# Substitutions at the interface of a nanobody with YoeB

The starting design is a nanobody modelled against the bacterial endoribonuclease YoeB, lying across the target's first strand and the neighbouring helices. Nothing here has been assayed: all structures and effects on binding are computed. Numbering is sequential along each chain.

Target sequence: MTWKIEFSRNTLKDAKKLKSAKLDGNLKELLNILKSNPYEPPYEKLSGNLKGYYSRRINIKHRLVYRVDDNNKTIKILSVWSHYE

Starting design: EVQLVESGGGLVQPGGSLRLSCAASGFSDTFFPYIHWVRRAPGKGEELVARLDLVLLETYYADSVKGRFTISADISKNTAYLQMNSLRVEDTAVYYCARDLDWYPEPIPISDFEHWGQGTLVTVSS

A model of the two together, with the target as the first chain:
């Protein structure tokens, strides 16, 4: 059983940055995991203003941030390029 | 409602060029990771001509069009393109763009593509 993965418009703006940083392979591996099971460890549940969201490391700097809609079996990718601010 | 509109088809002589466009509308915050160009020649089935993955920036071309066709996109205009050079009579077909909201690790069958345009006719003839 597989999940749908949808992207926000803002994540597509960062695709070139990921490719230039040679992180597109790391992202692909995470997307394959999410496609099968968004709850497969390791991941982090976020808190505060981002409660209800999850993150996984792409590398030491950048995180994949997403929301899981269990009812529709859909994962919505909100960020692939972390900003300190 | 998502709508895809192809344009740029027409009659061209062998060796000529055409540029097809696929304008997308009806989007909200969600964006399509894939752009597909599919063609259907008279009396033949569907052929996947080109695919662009906008997440990983990867491309695929059918062997019959490699080196002659180039797929591209302008994300700010929600528009995809197929540049067709060195056209041949066997390139005559109706060309469709198709897009999907879902990302998938492996190619899916053409019959499973989610959103389709109505197509634009390309005729290569002297």
């Amino acid at each position: 059983m597989t999940w749908k993965i949808e992207f926000s418009r803002n994540t597509l703006k960062d695709a070139k940055k990921l490719k230039s940083a040679k992180l597109d392979g790391n992202l692909k591996e995470l997307l394959n995991i999410l496609k099968s099971n968004p709850y497969e460890p390791p991941y982090e549940k976020l808190s505060g203003n981002l409660k209800g969201y999850y993150s996984r490391r792409i590398n030491i700097k950048h995180r994949l941030v997403y929301r899981v809609d269990d009812n529709n079996k859909t994962i919505k990718i909100l960020s692939v390029w972390s900003h300190y601010e | 409602e998502v709508q895809l509109v192809e344009s740029g088809g027409g009659l061209v002589q062998p060796g000529g060029s055409l540029r097809l466009s696929c304008a997308a509308s009806g989007f909200s915050d969600t964006f399509f990771p894939y752009i597909h160009w599919v063609r259907r020649a008279p009396g033949k089935g569907e052929e996947l001509v080109a695919r662009l993955d906008l997440v990983l920036l990867e491309t695929y071309y059918a062997d019959s069009v490699k080196g002659r066709f180039t797929i591209s996109a302008d994300i700010s205009k929600n528009t995809a393109y197929l540049q067709m050079n060195s056209l041949r009579v066997e390139d005559t077909a109706v060309y469709y763009c198709a897009r999907d909201l879902d990302w998938y690790p492996e190619p899916i069958p053409i019959s499973d593509f989610e959103h389709w345009g109505q197509g634009t006719l390309v005729t290569v003839s002297s």

The binder's D29, F31 and W103 form backbone hydrogen bonds with the target's R9, F7 and I5, respectively. Binder residues P33, V55 and W103 gather around target F7, while L56 and L57 of CDR2 rest against the helices. In CDR3, D102 forms a salt bridge with target K35, and framework residues I75 and N78 hydrogen-bond to target R9. Each trial modifies the best design so far, called the reference, and is compared with it.

## Trial 1: T30S, F31Y, E58S

Substituting T to S at position 30, F to Y at 31 and E to S at 58 is predicted to leave the binder about as potent as the reference. In CDR1, S30 gains hydrogen bonds to target E6 and K76, and Y31 keeps the phenylalanine's contacts. S58 removes a negative charge near target D24. Although these changes look chemically favorable, the reference stands.

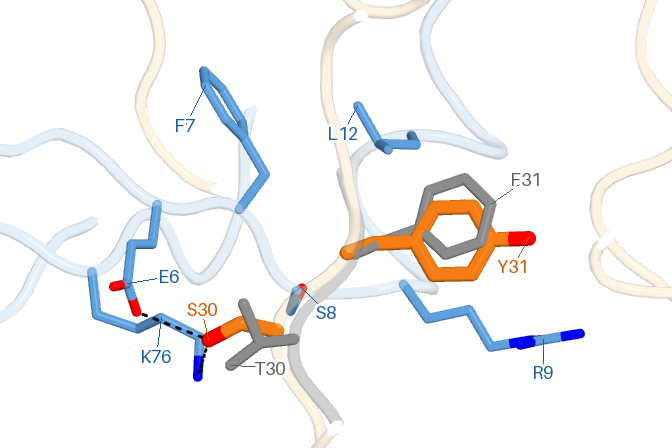
F to Y at 31 and T to S at 30 near target E6, F7, R9 and K76, with old side chains gray, new ones orange and target residues blue. The close-ups each come from a single predicted structure, whose polar contacts are dashed; some don't hold up in repeat predictions, and the text doesn't count them.

## Trial 2: F32R, L54P, D102F

Predicted affinity after F to R at position 32, L to P at 54 and D to F at 102 is greatly reduced, and the binder cannot be placed reliably. Phenylalanine cannot reproduce the aspartate's salt bridge to target K35, and proline may distort CDR2, but their effects cannot be separated.

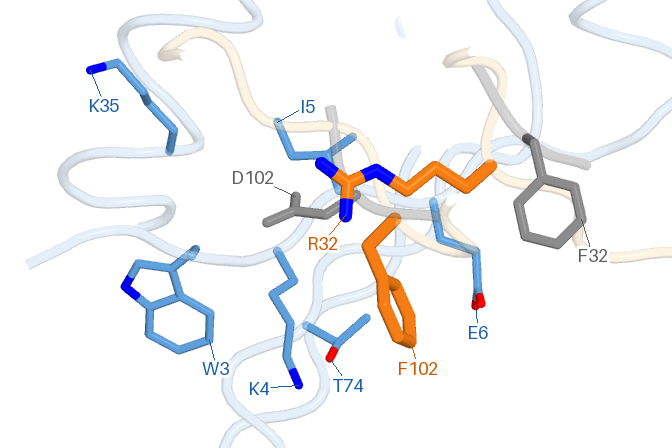
D to F at 102 and F to R at 32, with target K4, I5, E6 and K35.

## Trial 3: D102W

With D to W at position 102 alone, modelled binding drops. The indole lies against target K4, I5, E6 and T74, but the hydrogen bond to the I5 backbone and the K35 salt bridge disappear. Binder W103 also loses its backbone bond to K35. The added packing apparently fails to repay these polar losses.

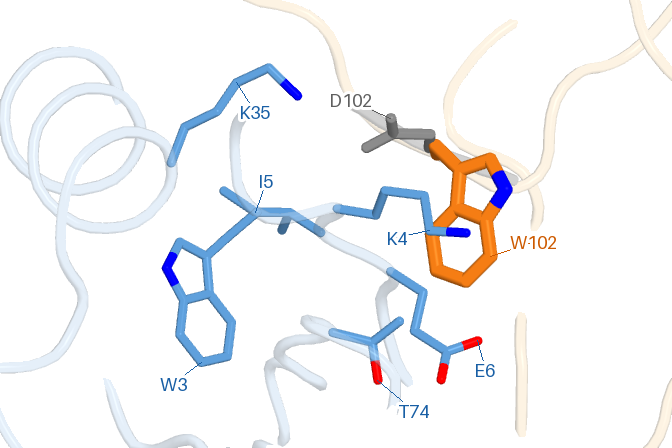
D to W at 102 beside target K4, I5, E6, K35 and T74.

## Trial 4: T30Y

Substituting T to Y at position 30 is expected to leave potency much the same. Threonine touches target E6, whereas the larger ring also reaches F7, S8 and K76. Covering more of the strand brings no evident benefit, and the substitution is not kept.

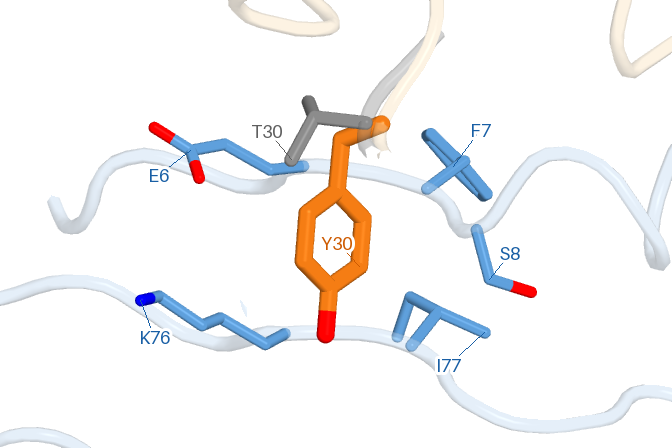
T to Y at 30 beside target E6, F7, S8 and K76.

## Trial 5: F31I, W103Y, P105Y

Computed affinity after F to I at position 31, W to Y at 103 and P to Y at 105 is reduced. The backbone bonds at 31 and 103 survive, but Y103 no longer reaches target K28, and Y105 trades target K35 for K28 and N32. The smaller ring at 103 or the loss of proline's rigidity may outweigh a new salt bridge from binder E58 to K28.

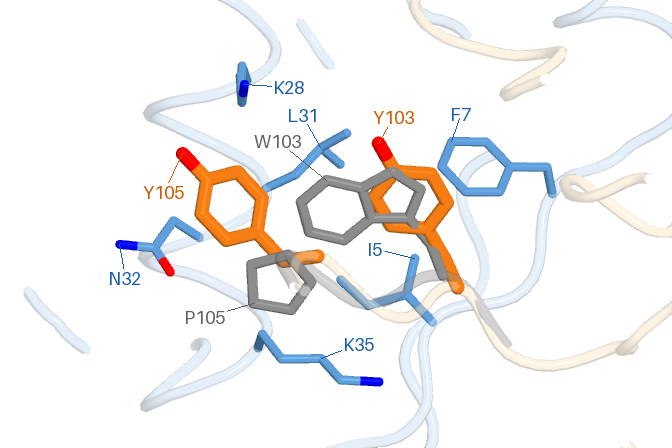
W to Y at 103 and P to Y at 105 among target I5, F7, K28, N32 and K35.

## Trial 6: Y104D

With Y to D at position 104, modelled binding holds steady. The tyrosine only grazes target K35, while aspartate forms a salt bridge with it. That lysine already pairs with binder D102, so a second acid may add little. The reference is unchanged.

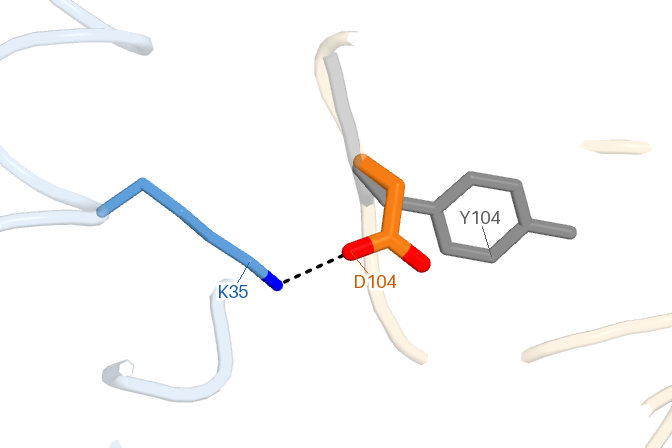
Y to D at 104 beside target K35.

## Trial 7: F27M, L56A, D102S

Substituting F to M at position 27, L to A at 56 and D to S at 102 is predicted to make the binder far less potent. No dependable complex emerges. Alanine lacks most of the surface that leucine sets against target D24, L27 and K28, and serine lacks the charge that pairs with target K35. Either loss could contribute.

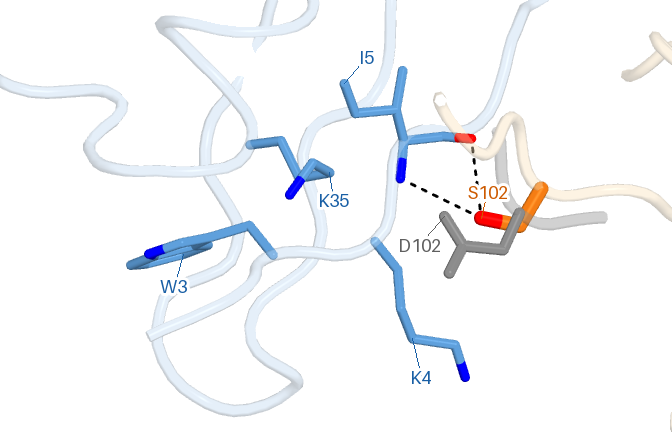
D to S at 102 near target W3, K4, I5 and K35.

## Trial 8: L56R

Predicted affinity after L to R at position 56 is sharply reduced, and the binding geometry becomes uncertain. Here a single substitution is responsible. Leucine sits against target L27, between D24 and K28; arginine probably fits poorly because it brings a long, charged group to a partly nonpolar site beside a lysine.

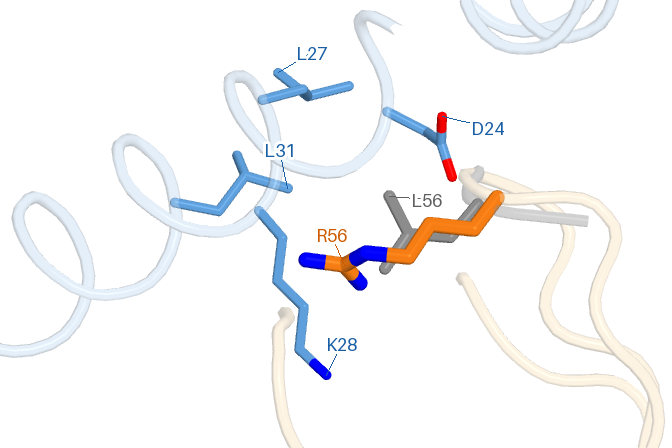
L to R at 56, overlaid on the reference pose, with target D24, L27, K28 and L31.

## Trial 9: T30S, F31Y, D102Y

With T to S at position 30, F to Y at 31 and D to Y at 102, modelled binding stays level. Y102 lies along target K4, I5 and E6 without the aspartate's polar bonds, while binder S30 hydrogen-bonds to E6 and binder D29 pairs with target K76. These gains may offset a loss at 102, or tyrosine may simply be tolerated. None is carried forward.

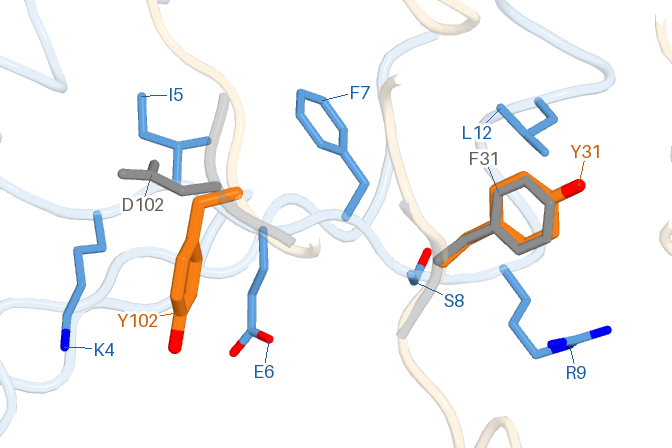
F to Y at 31 and D to Y at 102 along target K4 through R9.

## Trial 10: T30D, L56N, L57Y

Substituting T to D at position 30, L to N at 56 and L to Y at 57 is expected to weaken binding severely. The variant has no trustworthy placement, so only the old contacts offer clues. Both leucines that meet the target's helices are replaced, and an acid enters near target E6. Lost hydrophobic packing and charge repulsion are plausible causes.

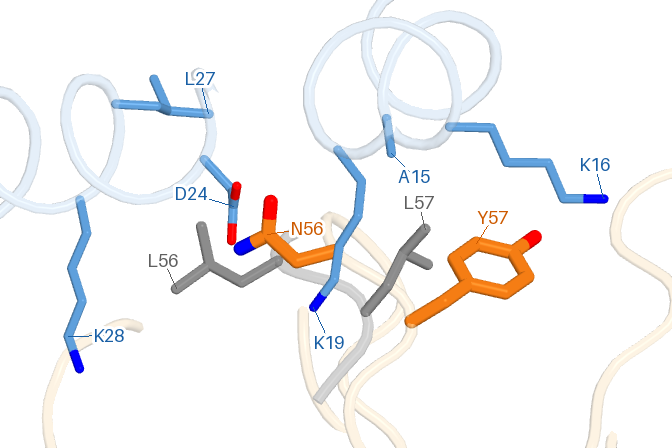
L to N at 56 and L to Y at 57, overlaid on the reference pose, with target K16, K19, L27 and K28.

## Trial 11: P33V

Predicted affinity after P to V at position 33 is improved. Proline touches target F7, whereas valine reaches both F7 and L12. Binder F27 and I75 also settle against target R9, and I75 against target K13. The branched side chain seems to fill this hydrophobic patch better, though a freer CDR1 backbone may also help. This design becomes the reference.

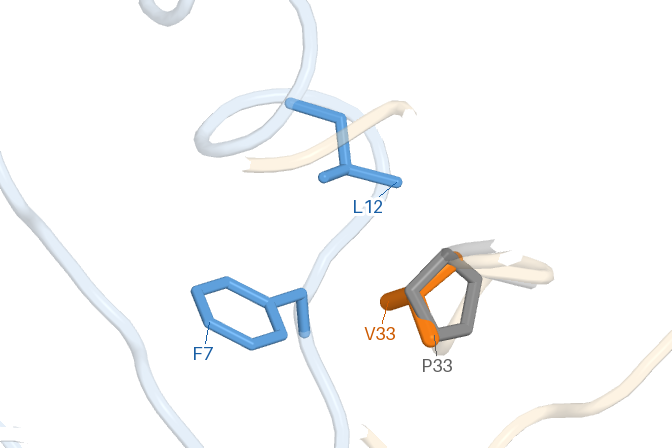
P to V at 33 beside target F7 and L12.

## Trial 12: D29S, L101I, D102R

With D to S at position 29, L to I at 101 and D to R at 102, modelled binding falls. S29 loses the backbone bond to target R9, and I101 remains peripheral. R102 retains only contact with target K4, giving up I5 and K35. A positive charge probably suits these lysines poorly, although its effect is not isolated.

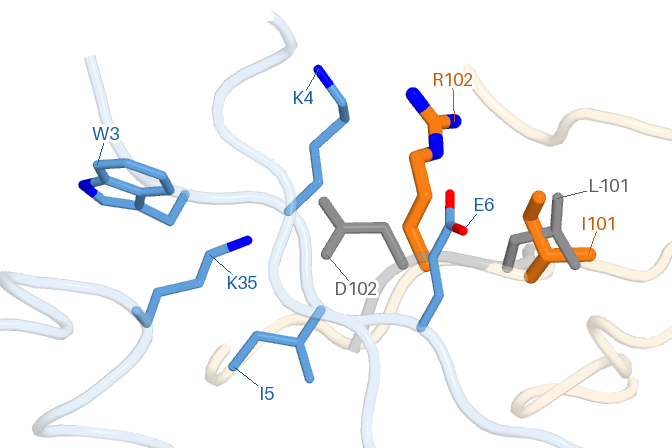
D to R at 102 and L to I at 101 near target K4, I5, E6 and K35.

## Trial 13: V33M, D102K, W103D

Substituting V to M at position 33, D to K at 102 and W to D at 103 is predicted to render the binder much less potent. M33 loses target L12, and K102 merely brushes target K4. D103 keeps a backbone bond to target K35 but forfeits the pairing with I5 and all of the tryptophan's packing. Much of CDR3's hold on the strand is gone, which likely contributes to the decline.

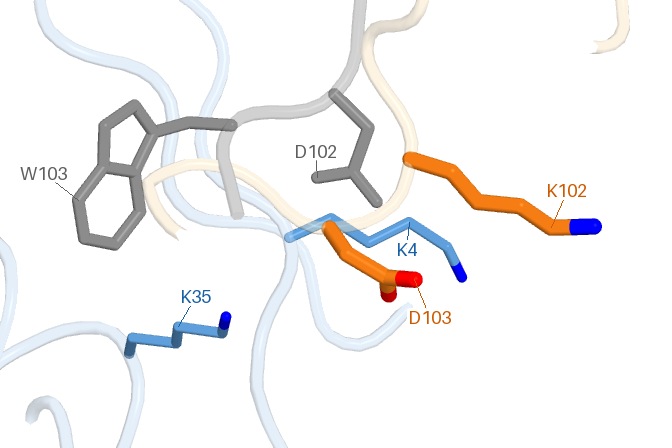
W to D at 103 and D to K at 102 near target K4 and K35, with the old binder overlaid on the new pose.

## Trial 14: F31Q, L57Q, L101E

Computed affinity after F to Q at position 31, L to Q at 57 and L to E at 101 is essentially unchanged. Q31 preserves the backbone bond to target F7, suggesting that a ring is dispensable there. Q57 still lies against target K16 and K19 but loses A15 and the bond to K19, and E101 approaches the like charge of target E6. The contacts do not explain why this costs so little. The reference stands.

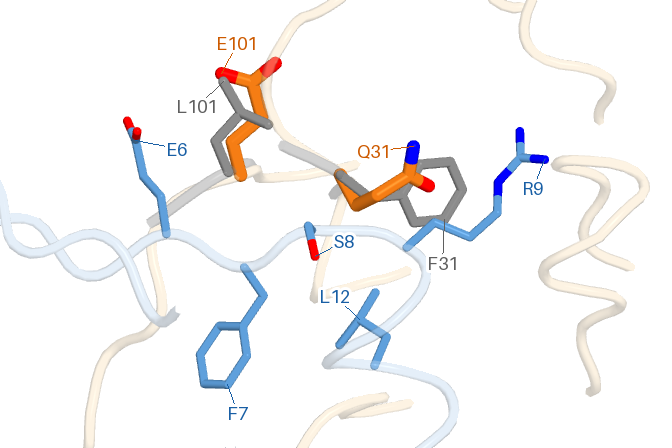
F to Q at 31 and L to E at 101 near target E6, F7, R9 and L12.

## Trial 15: D102N

With D to N at position 102, modelled binding holds steady, and the reference is retained. Asparagine keeps the contact with target K4 and the bond to the I5 backbone, replacing the K35 salt bridge with a hydrogen bond. The negative charge thus appears unnecessary when shape and hydrogen bonding are preserved.

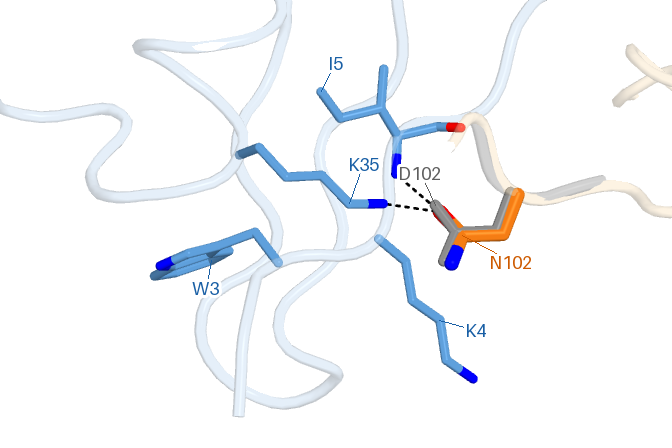
D to N at 102 beside target W3, K4, I5 and K35.

## Trial 16: T30S, F31Y, E58S

Substituting T to S at position 30, F to Y at 31 and E to S at 58 is predicted to make the binder more potent. As in trial 1, S30 bonds to target E6 and K76, Y31 preserves its contacts, and S58 removes the charge near target D24. The same set was neutral before V33, so its value seems to depend on that background, for reasons the contacts leave unclear. All three enter the reference.

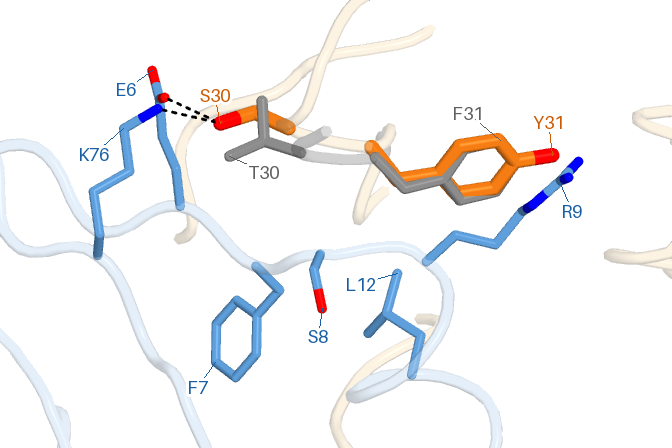
F to Y at 31 and T to S at 30 near target E6, F7, R9 and K76.

## Trial 17: D29S, Y31Q, V55W

Predicted affinity after D to S at position 29, Y to Q at 31 and V to W at 55 is greatly reduced, with no well-defined binding mode. Glutamine at 31 was tolerated earlier, which directs suspicion elsewhere. Tryptophan may be too large for valine's place against target F7, and serine cannot maintain the salt bridge that binder D29 now makes with target K76.

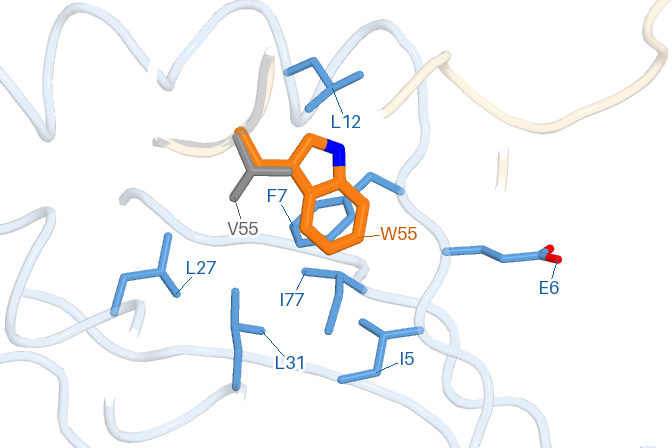
V to W at 55, overlaid on the reference pose, among target F7, L12, L27 and L31.

## Trial 18: F32L, Y34H, D102N

With F to L at position 32, Y to H at 34 and D to N at 102, modelled binding rises, and all three are kept. Neither L32 nor H34 makes lasting contact with the target, and N102 repeats the bonds that were neutral in trial 15. Binder W103 gains packing against target K35, and P105 against target N32, while L56 loses its bond to target K19. An indirect adjustment of the loops is plausible, but no single substitution can be credited.

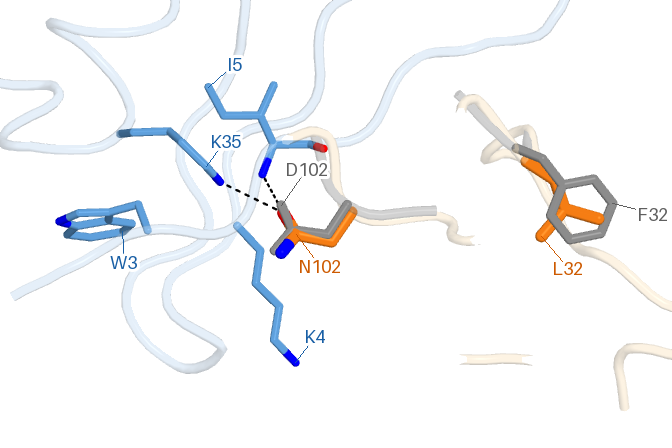
D to N at 102 and F to L at 32, with target K4, I5 and K35.

## The resulting design

The best design comes from trial 18 and is predicted to bind far better than the start, with a confidently modelled interface. It carries S30, Y31, L32, V33, H34, S58 and N102.

Final sequence: EVQLVESGGGLVQPGGSLRLSCAASGFSDSYLVHIHWVRRAPGKGEELVARLDLVLLSTYYADSVKGRFTISADISKNTAYLQMNSLRVEDTAVYYCARDLNWYPEPIPISDFEHWGQGTLVTVSS

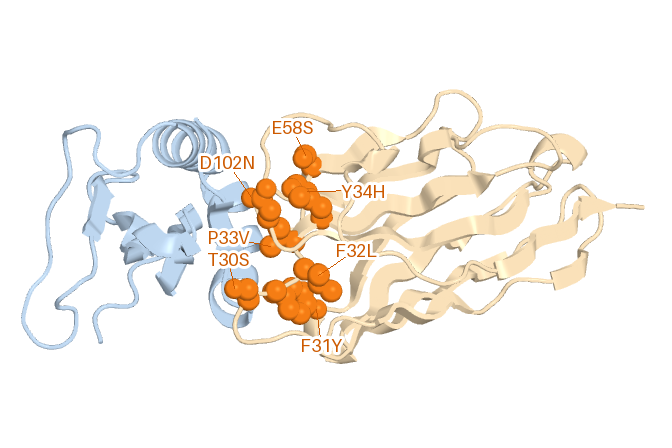
The whole final complex, with the target pale blue, the binder pale orange and side chains that differ from the start as orange spheres.

## What YoeB asks of a binder

The predictions favor backbone pairing from binder positions 31 and 103 to target F7 and I5, supported by hydrophobic packing. Valine at 33 spans target F7 and L12 and is the only gain traced to one substitution. The best design also keeps a compact valine at 55, leucines at 56 and 57 against the helices, and tryptophan at 103. Position 102 suits aspartate or asparagine, which link target I5 and K35. Serines at 30 and 58 with tyrosine at 31 help as a group once V33 is present, and L32 and H34 help in combination with N102.

The predictions argue most directly against arginine at 56 and tryptophan at 102. Combined substitutions also caution, less certainly, against small or polar residues at 56, bulk at 55, positive charge at 102 and replacing W103. Extra contacts at 30 or 104 alone bring no expected gain.